# Substitutions in a nanobody against a ribosomal L7Ae family protein

The target is a ribosomal L7Ae/L30e/S12e/Gadd45 family protein from Oceanirhabdus.

Target sequence: MNKFYNLIGMAKKAGKVSVGYNKCEEAILVNRSSLIITSEELSQNSLKKFKNSCEKHNVKMILNASSEELRRLLGKDKMIKVVSIDNKGFARKLWELWQEDIKCGGDHIDKN

Starting nanobody, numbered sequentially along its chain: EVQLVESGGGLVQAGGSLRLSCVASGIDIDDFLHAWYRQPPGNERDWVATIYGEETDYADSVKGRFTVSRDNAKNTLYLQMNSLEPEDTATYYCWDAYGRIWGQGTLVTVSS

Folding the sequences together gives this model.
């Protein structure tokens, strides 16, 4: 799973990550987003809103990414609840890495 | 509250077929990622199949024999298992990415 979060960091350095509710919602609405990643800290109300927007705009969602790992890579003191990957290449590889974790019974299949 | 209930397991001869069902409540079965896993007696839980939207994927050991599908009107996930082998003997579980929850499982026993 370190490869998954390291790749998010690389996407951020390439300027292809939007961070936070408002920026991610904007990215979806203007068709810039290729993948939405939510952390376990995102409220259920916010998650439902992103689900609806993502369905309308045909954007896939990864759920329950580690908020601690996202904070470490993308912000120093700010809790990160949602990010948007604004590049198809990064999004495809991130999706593949996430699926491999699910298949291998990784850290993200059970509740905290 | 999210709940998943598996059914359809039983005793079957090698070469036979079974269809497992997973009825969901508290979520829509066509939202997010869903999966089937199995736990053979005395062993760890293994991934079997994944479904997200219209995309499916299967463990190599079951490709061509197992098919995952949904009936959204019944809020039910299915696993059609054909050409069953004794190695398919396990308790089968469905899994939901939104709640990160498991059903109680349904036992499949394949006799020689």
């Amino acid at each position: 799973m370190n490869k998954f979060y390291n790749l998010i960091g690389m996407a951020k350095k390439a300027g292809k990550v939007s961070v936070g509710y408002n920026k991610c919602e904007e990215a979806i609405l203007v068709n810039r987003s290729s993948l939405i990643i939510t952390s376990e800290e995102l409220s259920q109300n916010s998650l439902k809103k992103f689900k609806n927007s993502c369905e309308k705009h045909n954007v896939k969602m990864i759920l329950n990414a580690s908020s601690e790992e996202l904070r470490r890579l993308l912000g120093k003191d700010k809790m990160i609840k949602v990010v948007s990957i604004d590049n198809k290449g990064f999004a495809r590889k991130l999706w593949e890495l996430w699926q491999e974790d699910i298949k291998c019974g990784g850290d993200h299949i059970d509740k905290n | 509250e999210v709940q998943l209930v598996e059914s359809g397991g039983g005793l079957v001869q090698a070469g036979g077929s079974l269809r497992l069902s997973c009825v969901a409540s508290g979520i829509d079965i066509d939202d997010f990622l869903h999966a089937w896993y199995r736990q053979p007696p005395g062993n760890e839980r293994d991934w079997v199949a994944t479904i997200y939207g219209e995309e499916t994927d299967y463990a190599d050991s079951v490709k061509g024999r197992f098919t995952v599908s949904r009936d959204n009107a019944k809020n039910t996930l299915y696993l059609q298992m054909n050409s069953l082998e004794p190695e398919d003997t396990a308790t089968y579980y469905c899994w939901d990415a939104y709640g990160r929850i498991w059903g109680q499982g349904t036992l499949v026993t394949v006799s020689s």

All structures and binding effects here come from computation rather than measurement.

1. Q: What does serine do in place of the binder's Arg100, a CDR3 residue that lies against target Asn64, Ile109, Asp110 and Lys111 and hydrogen-bonds to the Asp110 backbone?

A: Compared with the starting design, the substitution is predicted to be strongly damaging. No reliable binding pose emerges, perhaps because serine is too short to span these residues.

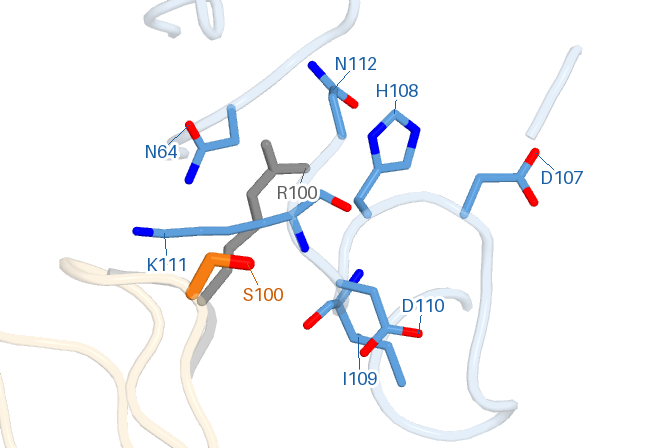
Serine (orange) in place of Arg100 (gray), overlaid on the starting pose, with target residues (blue) including Asn64 and Asp110. Each close-up shows one of several predicted models, with close polar atoms joined by dashes; some don't hold up in repeat predictions, and the text doesn't count them.

2. Q: How does lysine fare in place of the same Arg100, beside target Asn64 and Asp110?

A: It is computed to be unfavorable. Lysine touches both residues and forms a salt bridge with Asp110, but loses Ile109, Lys111 and the backbone hydrogen bond. The binder's Trp95 also loses its bond to the target's Ile109 backbone. Positive charge alone apparently cannot replace arginine's broad guanidinium group.

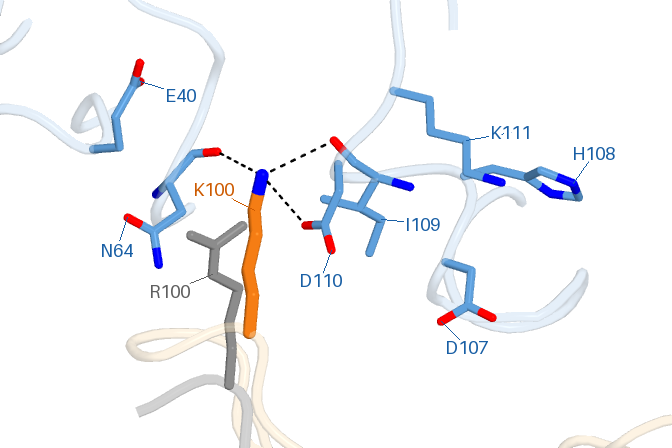
Lysine in place of Arg100, near target Asn64, Ile109, Asp110 and Lys111.

3. Q: What about glutamate in place of Thr50, which sits in CDR2 and only grazes target Gln99?

A: This candidate is predicted to be severely damaging, and it cannot be placed on the target with confidence. So slight an original contact explains little, though a longer, charged side chain may be hard to accommodate here.

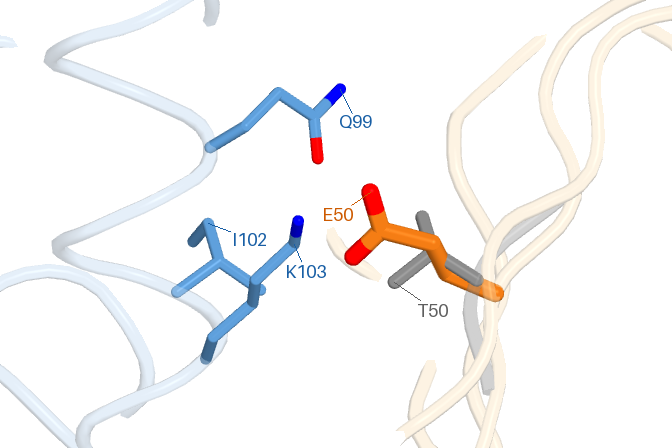
Glutamate in place of Thr50, overlaid on the starting pose near target Gln99, Ile102 and Lys103.

4. Q: In CDR3, Trp95 rests on target Ile102 and Ile109 and hydrogen-bonds to the Ile109 backbone, while Tyr98 leans on target Leu47. What happens with valine in place of Trp95 and glutamine in place of Tyr98?

A: The pair is computed to be highly unfavorable, with no dependable pose. Removing aromatic cover from these hydrophobic residues is a plausible cause, but the two effects cannot be separated here.

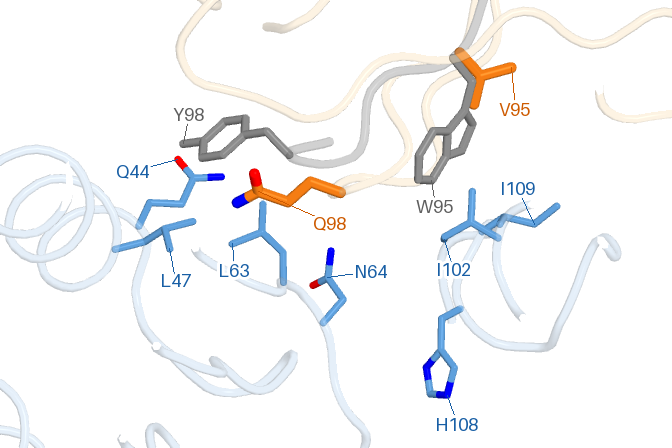
Valine and glutamine in place of binder Trp95 and Tyr98, overlaid on the starting pose near target Leu47, Ile102 and Ile109.

5. Q: What is the effect of tryptophan in place of Tyr52, the CDR2 residue that contacts the target's Lys60 and Trp95 and hydrogen-bonds to its Met61 backbone?

A: The effect is predicted to be very damaging, and the binding geometry becomes uncertain. Tryptophan is still aromatic, but it is bulkier and lacks the hydroxyl that probably makes the backbone bond.

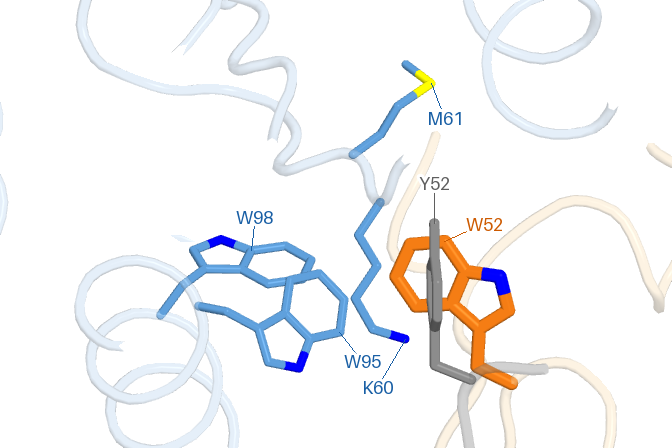
Tryptophan in place of Tyr52, with target Lys60, Met61, Trp95 and Trp98.

6. Q: What comes of arginine in place of the binder's Tyr98, whose ring meets target Leu47?

A: Arginine is computed to be strongly unfavorable. The candidate yields no convincing complex, possibly because a flexible, charged side chain is a poor partner for leucine.

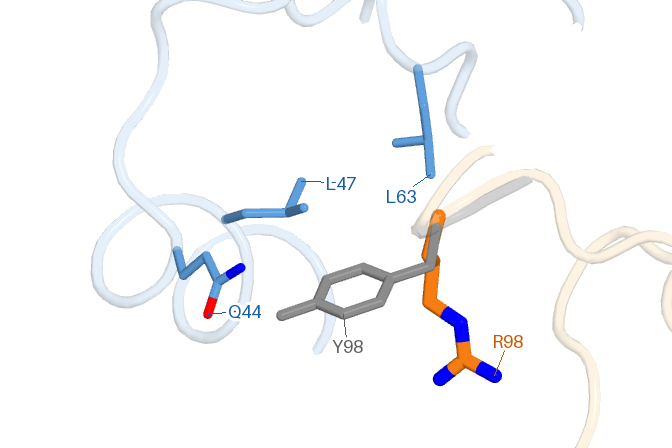
Arginine in place of Tyr98, overlaid on the starting pose near target Gln44, Leu47 and Leu63.

7. Q: How does the binder respond to serine in place of its Trp95, which covers target Ile102 and Ile109 and bonds to the latter's backbone?

A: This is predicted to be highly damaging, leaving no trustworthy pose. Serine probably can neither cover the isoleucines nor reach the backbone, and this time the loss traces to position 95 alone.

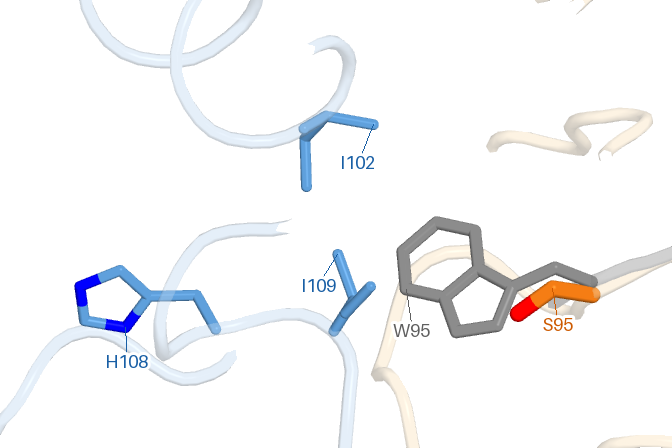
Serine in place of binder Trp95, overlaid on the starting pose near target Ile102, His108 and Ile109.

8. Q: Leu33 in CDR1 brushes the target's Trp95, Gln99 and Ile102. What does phenylalanine in place of Leu33 do?

A: It is computed to be very unfavorable, so the starting design remains the current lead. No clear pose is found. Light contact need not mean spare room, and the rigid ring may crowd its neighbors.

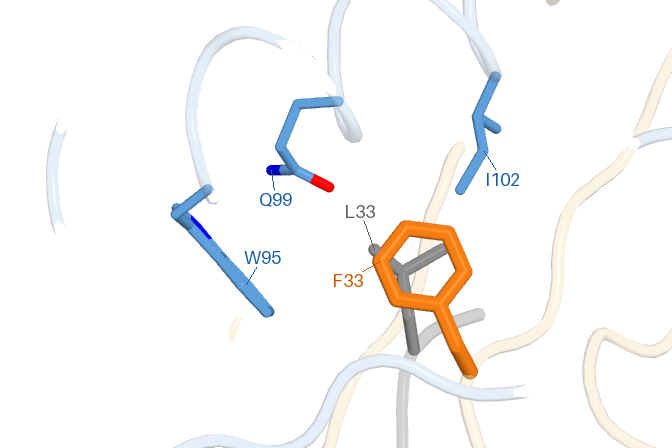
Phenylalanine in place of Leu33, with target Trp95, Gln99 and Ile102.

9. Q: What follows from glutamate in place of Ala97, a CDR3 residue whose backbone hydrogen-bonds to target Asn64?

A: The substitution is predicted to be advantageous, and this candidate becomes the current lead. Glu97 keeps the Asn64 bond, lies against target Leu63, and hydrogen-bonds to the Leu63 backbone and to target Trp98. The binder's Tyr98 also gains a bond to target Gln44. The longer side chain seems to reach polar partners that alanine leaves unused.

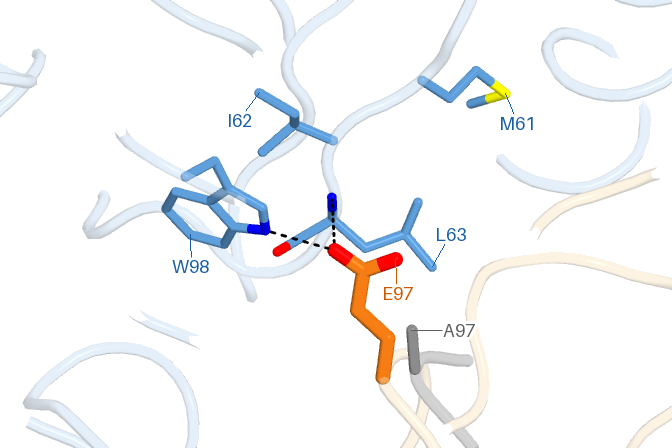
Glutamate in place of Ala97, with target Met61, Leu63 and Trp98.

10. Q: Binder Tyr52 engages target Lys60, Met61 and Trp95, while binder Tyr98 now contacts target Gln44, Leu47 and Leu63. What about aspartate in place of Tyr52 with phenylalanine in place of Tyr98?

A: Together they are computed to be strongly unfavorable. Asp52 trades tyrosine's contacts for a salt bridge with target Lys51, which stops packing against binder Asp31 and Phe32. Phe98 keeps its packing and makes a backbone bond to target Asn64, but loses the Gln44 hydrogen bond. Position 52 looks more disturbed, although neither substitution is tested alone.

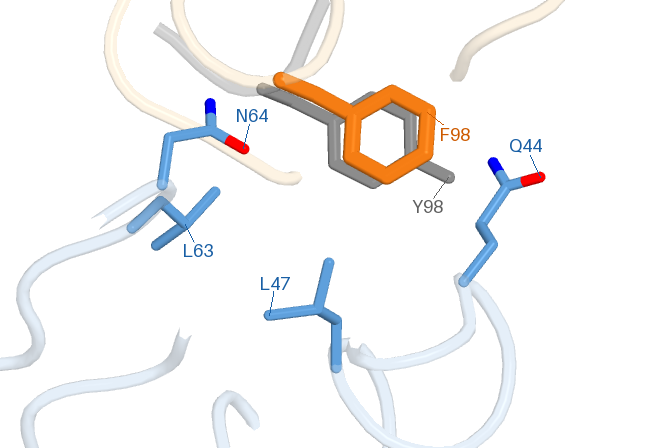
Phenylalanine in place of Tyr98, with target Gln44, Leu47, Leu63 and Asn64.

11. Q: How does tyrosine perform in place of the binder's Glu97, which engages target Leu63, Asn64 and Trp98?

A: Tyrosine is predicted to be severely damaging. It still bonds to Leu63 and Trp98 and reaches target Ile102, but the Asn64 bond disappears. Binder Leu33 loses its packing against Ile102, and binder Trp95 its bond to target Ile109, suggesting that the ring displaces its neighbors.

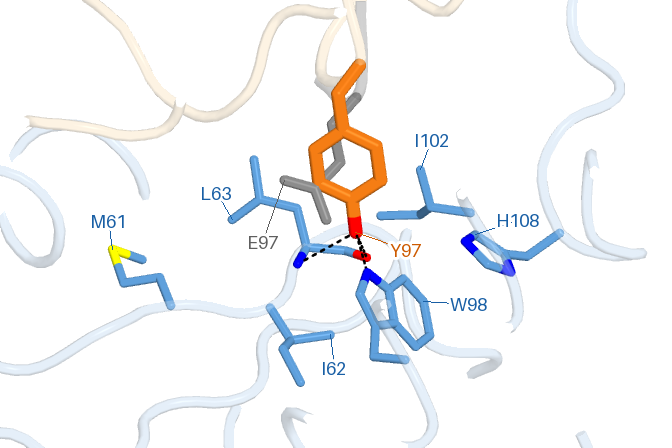
Tyrosine in place of Glu97, with target Leu63, Trp98 and Ile102.

12. Q: In the current lead, Arg100 lies along target Asn64, His108, Asp110 and Lys111. What happens with tyrosine in place of Arg100?

A: The change is computed to be highly unfavorable. Tyrosine settles against His108 and bonds to its backbone, giving up the other contacts. A stiff ring presumably cannot follow these loops as arginine does.

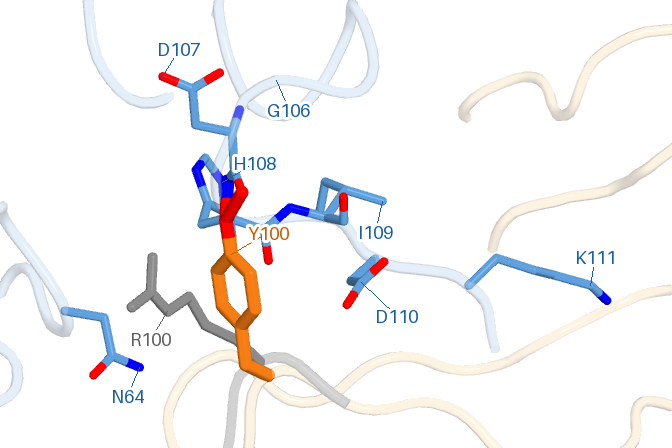
Tyrosine in place of Arg100, with target Asn64, His108, Asp110 and Lys111.

13. Q: And leucine in place of Arg100, against those same target loops?

A: Leucine is predicted to be damaging. It retains target Asn64 and Lys111 but loses His108 and Asp110, while binder Tyr37 picks up contact with target Ile109. It probably mimics arginine's hydrocarbon stem without supplying the reach or the polar tip.

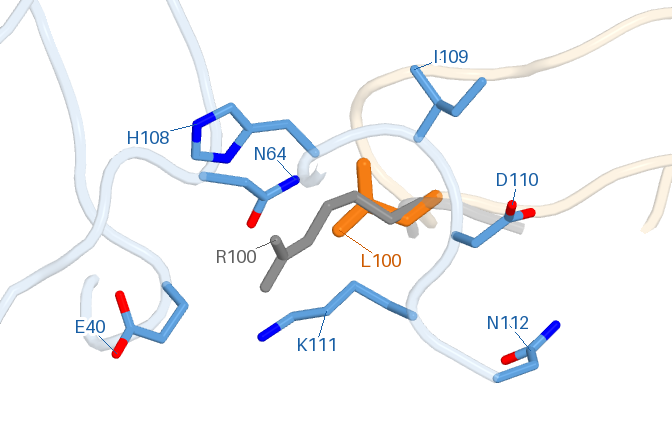
Leucine in place of Arg100, with target Asn64, His108, Asp110 and Lys111.

14. Q: In CDR2, Tyr52 meets target Lys60, Met61 and Trp95, and the binder's Glu55 forms a salt bridge with that lysine. What results from glutamate in place of Tyr52 and arginine in place of Glu55?

A: The combination is computed to be very unfavorable. Glu52 only skims Met61 and Trp95, and Arg55 bonds to target Gln99 instead of Lys60. Binder Glu97 and Tyr98 lose their respective bonds to target Trp98 and Gln44. Losing the ring, the salt bridge or both could be responsible.

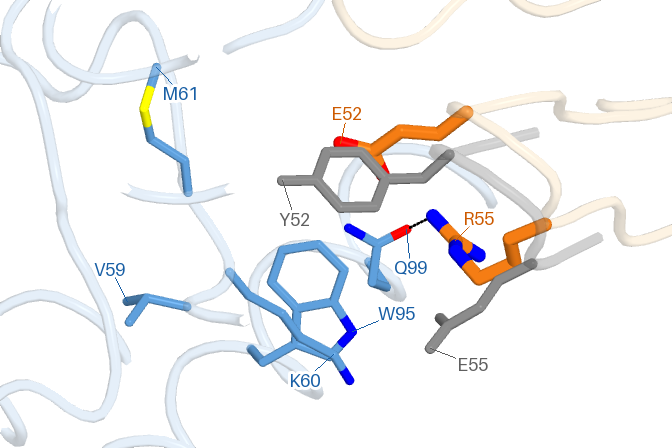
Glutamate and arginine in place of binder Tyr52 and Glu55, with target Lys60, Met61, Trp95 and Gln99.

15. Q: What does arginine do in place of Gly99, a CDR3 residue in faint contact with target Lys111?

A: It is computed to be favorable and joins Glu97 in the current lead. Arg99 makes no lasting contact with the target, and binder Tyr98 stops packing against target Gln44, so the contacts do not explain the gain. Replacing glycine might restrict the loop's flexibility.

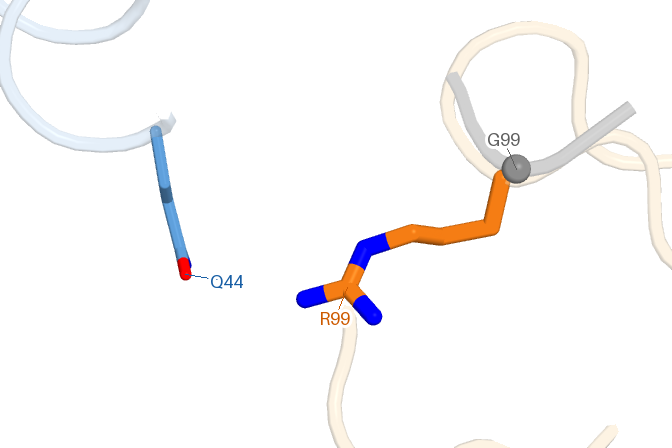
Arginine in place of Gly99, with target Gln44.

16. Q: Neither Gly53 in CDR2 nor Arg99 in CDR3 touches the target consistently. How does a candidate fare with tyrosine in place of Gly53 and lysine in place of Arg99?

A: The pair is predicted to be advantageous, and both pass into the current lead. Tyr53 rests against the target's helical Glu55 and hydrogen-bonds to it, while Lys99 just brushes target Gln44. The tyrosine contact is a plausible source of the gain, but its share is not isolated.

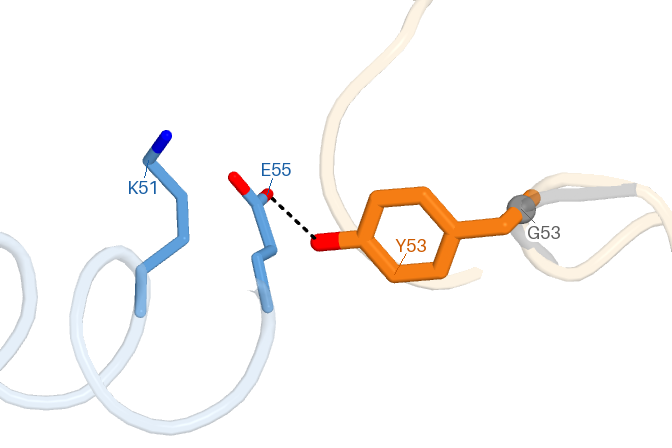
Tyrosine in place of Gly53, with target Lys51 and Glu55.

17. Q: Binder Tyr53 contacts target Glu55, and binder Glu97 contacts target Leu63, Asn64 and Trp98. What about lysine in place of Tyr53 with alanine in place of Glu97?

A: This is predicted to be strongly damaging. Lys53 hardly reaches target Glu55 despite their opposite charges, and Ala97 only grazes Leu63 and Asn64. Binder Phe32 and Arg100 lose target Met61 and Lys111 respectively, though binder Trp102 gains a bond to the target's Asp110 backbone. Lost hydrogen bonds at either substituted position may contribute.

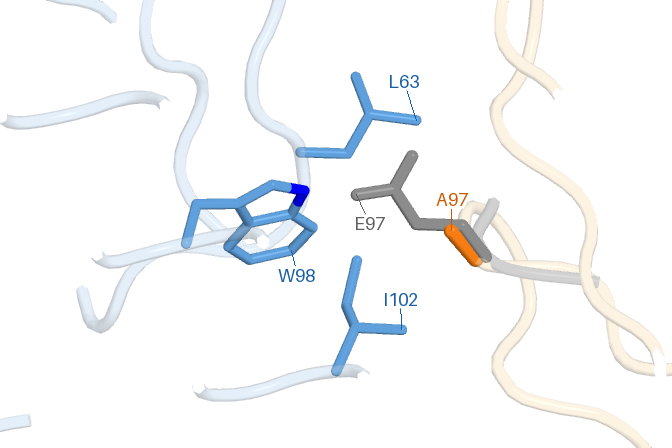
Alanine in place of Glu97, with target Leu63, Trp98 and Ile102.

18. Q: Binder Leu33 now sits against target Ile102, and binder Lys99 lightly touches target Gln44. What happens with threonine in place of Leu33 and glycine in place of Lys99?

A: The pair is predicted to be tolerated, with essentially no change, and is not carried forward. Both new residues make only glancing contacts. Binder Trp95 gains packing against Ile102 and binder Glu97 a bond to the target's Leu63 backbone, which may offset the loss of leucine.

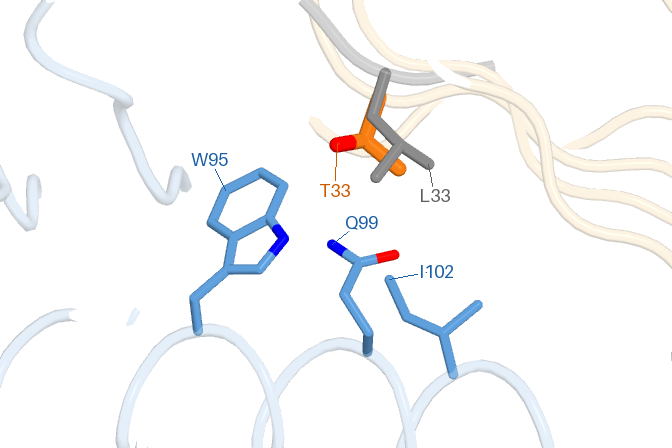
Threonine in place of Leu33, with target Trp95, Gln99 and Ile102.

19. Q: What is the effect of asparagine in place of the binder's Tyr52, which lies against target Lys60 and Trp95 and bonds to the Met61 backbone?

A: Asparagine is computed to be highly unfavorable, keeping only a trace of contact with target Trp95. Binder Phe32 loses target Met61, and binder Tyr53 and Glu97 lose their bonds to target Glu55 and Trp98. Since larger and smaller replacements both fare badly, tyrosine's particular shape and hydroxyl probably help seat the surrounding interface.

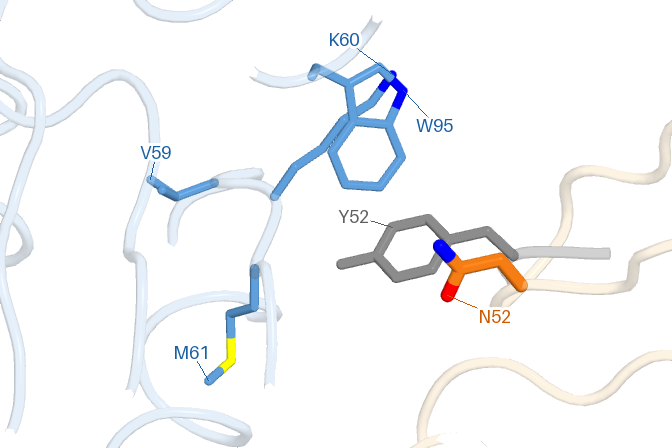
Asparagine in place of Tyr52, with target Val59, Lys60, Met61 and Trp95.

The best design overall is candidate 16, with tyrosine in place of Gly53, glutamate in place of Ala97 and lysine in place of Gly99. It is computed to be far more favorable than the start, with a confidently predicted interface.

Final sequence: EVQLVESGGGLVQAGGSLRLSCVASGIDIDDFLHAWYRQPPGNERDWVATIYYEETDYADSVKGRFTVSRDNAKNTLYLQMNSLEPEDTATYYCWDEYKRIWGQGTLVTVSS

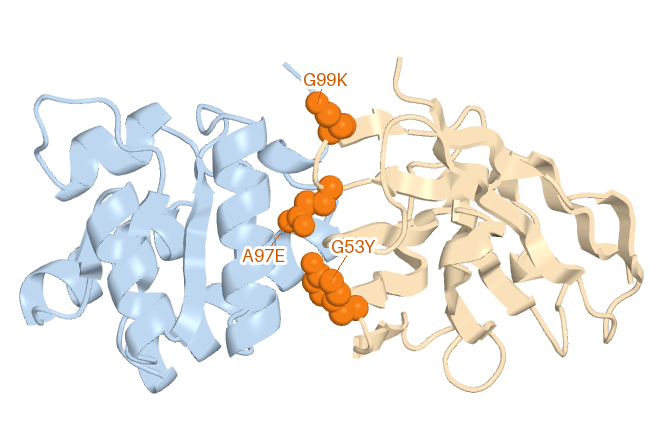
The final complex, with the target pale blue, the binder pale orange and the side chains that differ from the start as orange spheres.

Against this target, the predictions favor aromatic side chains on its nonpolar surfaces: binder Tyr52 at target Lys60, Met61 and Trp95, binder Trp95 at target Ile109, and binder Tyr98 at target Leu47 and Leu63. They also favor glutamate at binder position 97, bonding to target Trp98, and arginine at 100, spanning target Asn64 and Lys111. Tyrosine at 53, facing target Glu55, is favored together with lysine at 99, a position that makes little direct contact. Modelled salt bridges join binder Asp31, Arg45, Glu55 and Asp57 to target Lys51, Asp110, Lys60 and Lys103 respectively, though none is tested alone.

On the binder, the predictions argue against replacing Tyr52 or Arg100, even with similar residues, and against shrinking Trp95. They also disfavor glutamate at 50, arginine at 98, and bulky rings at 33 or 97.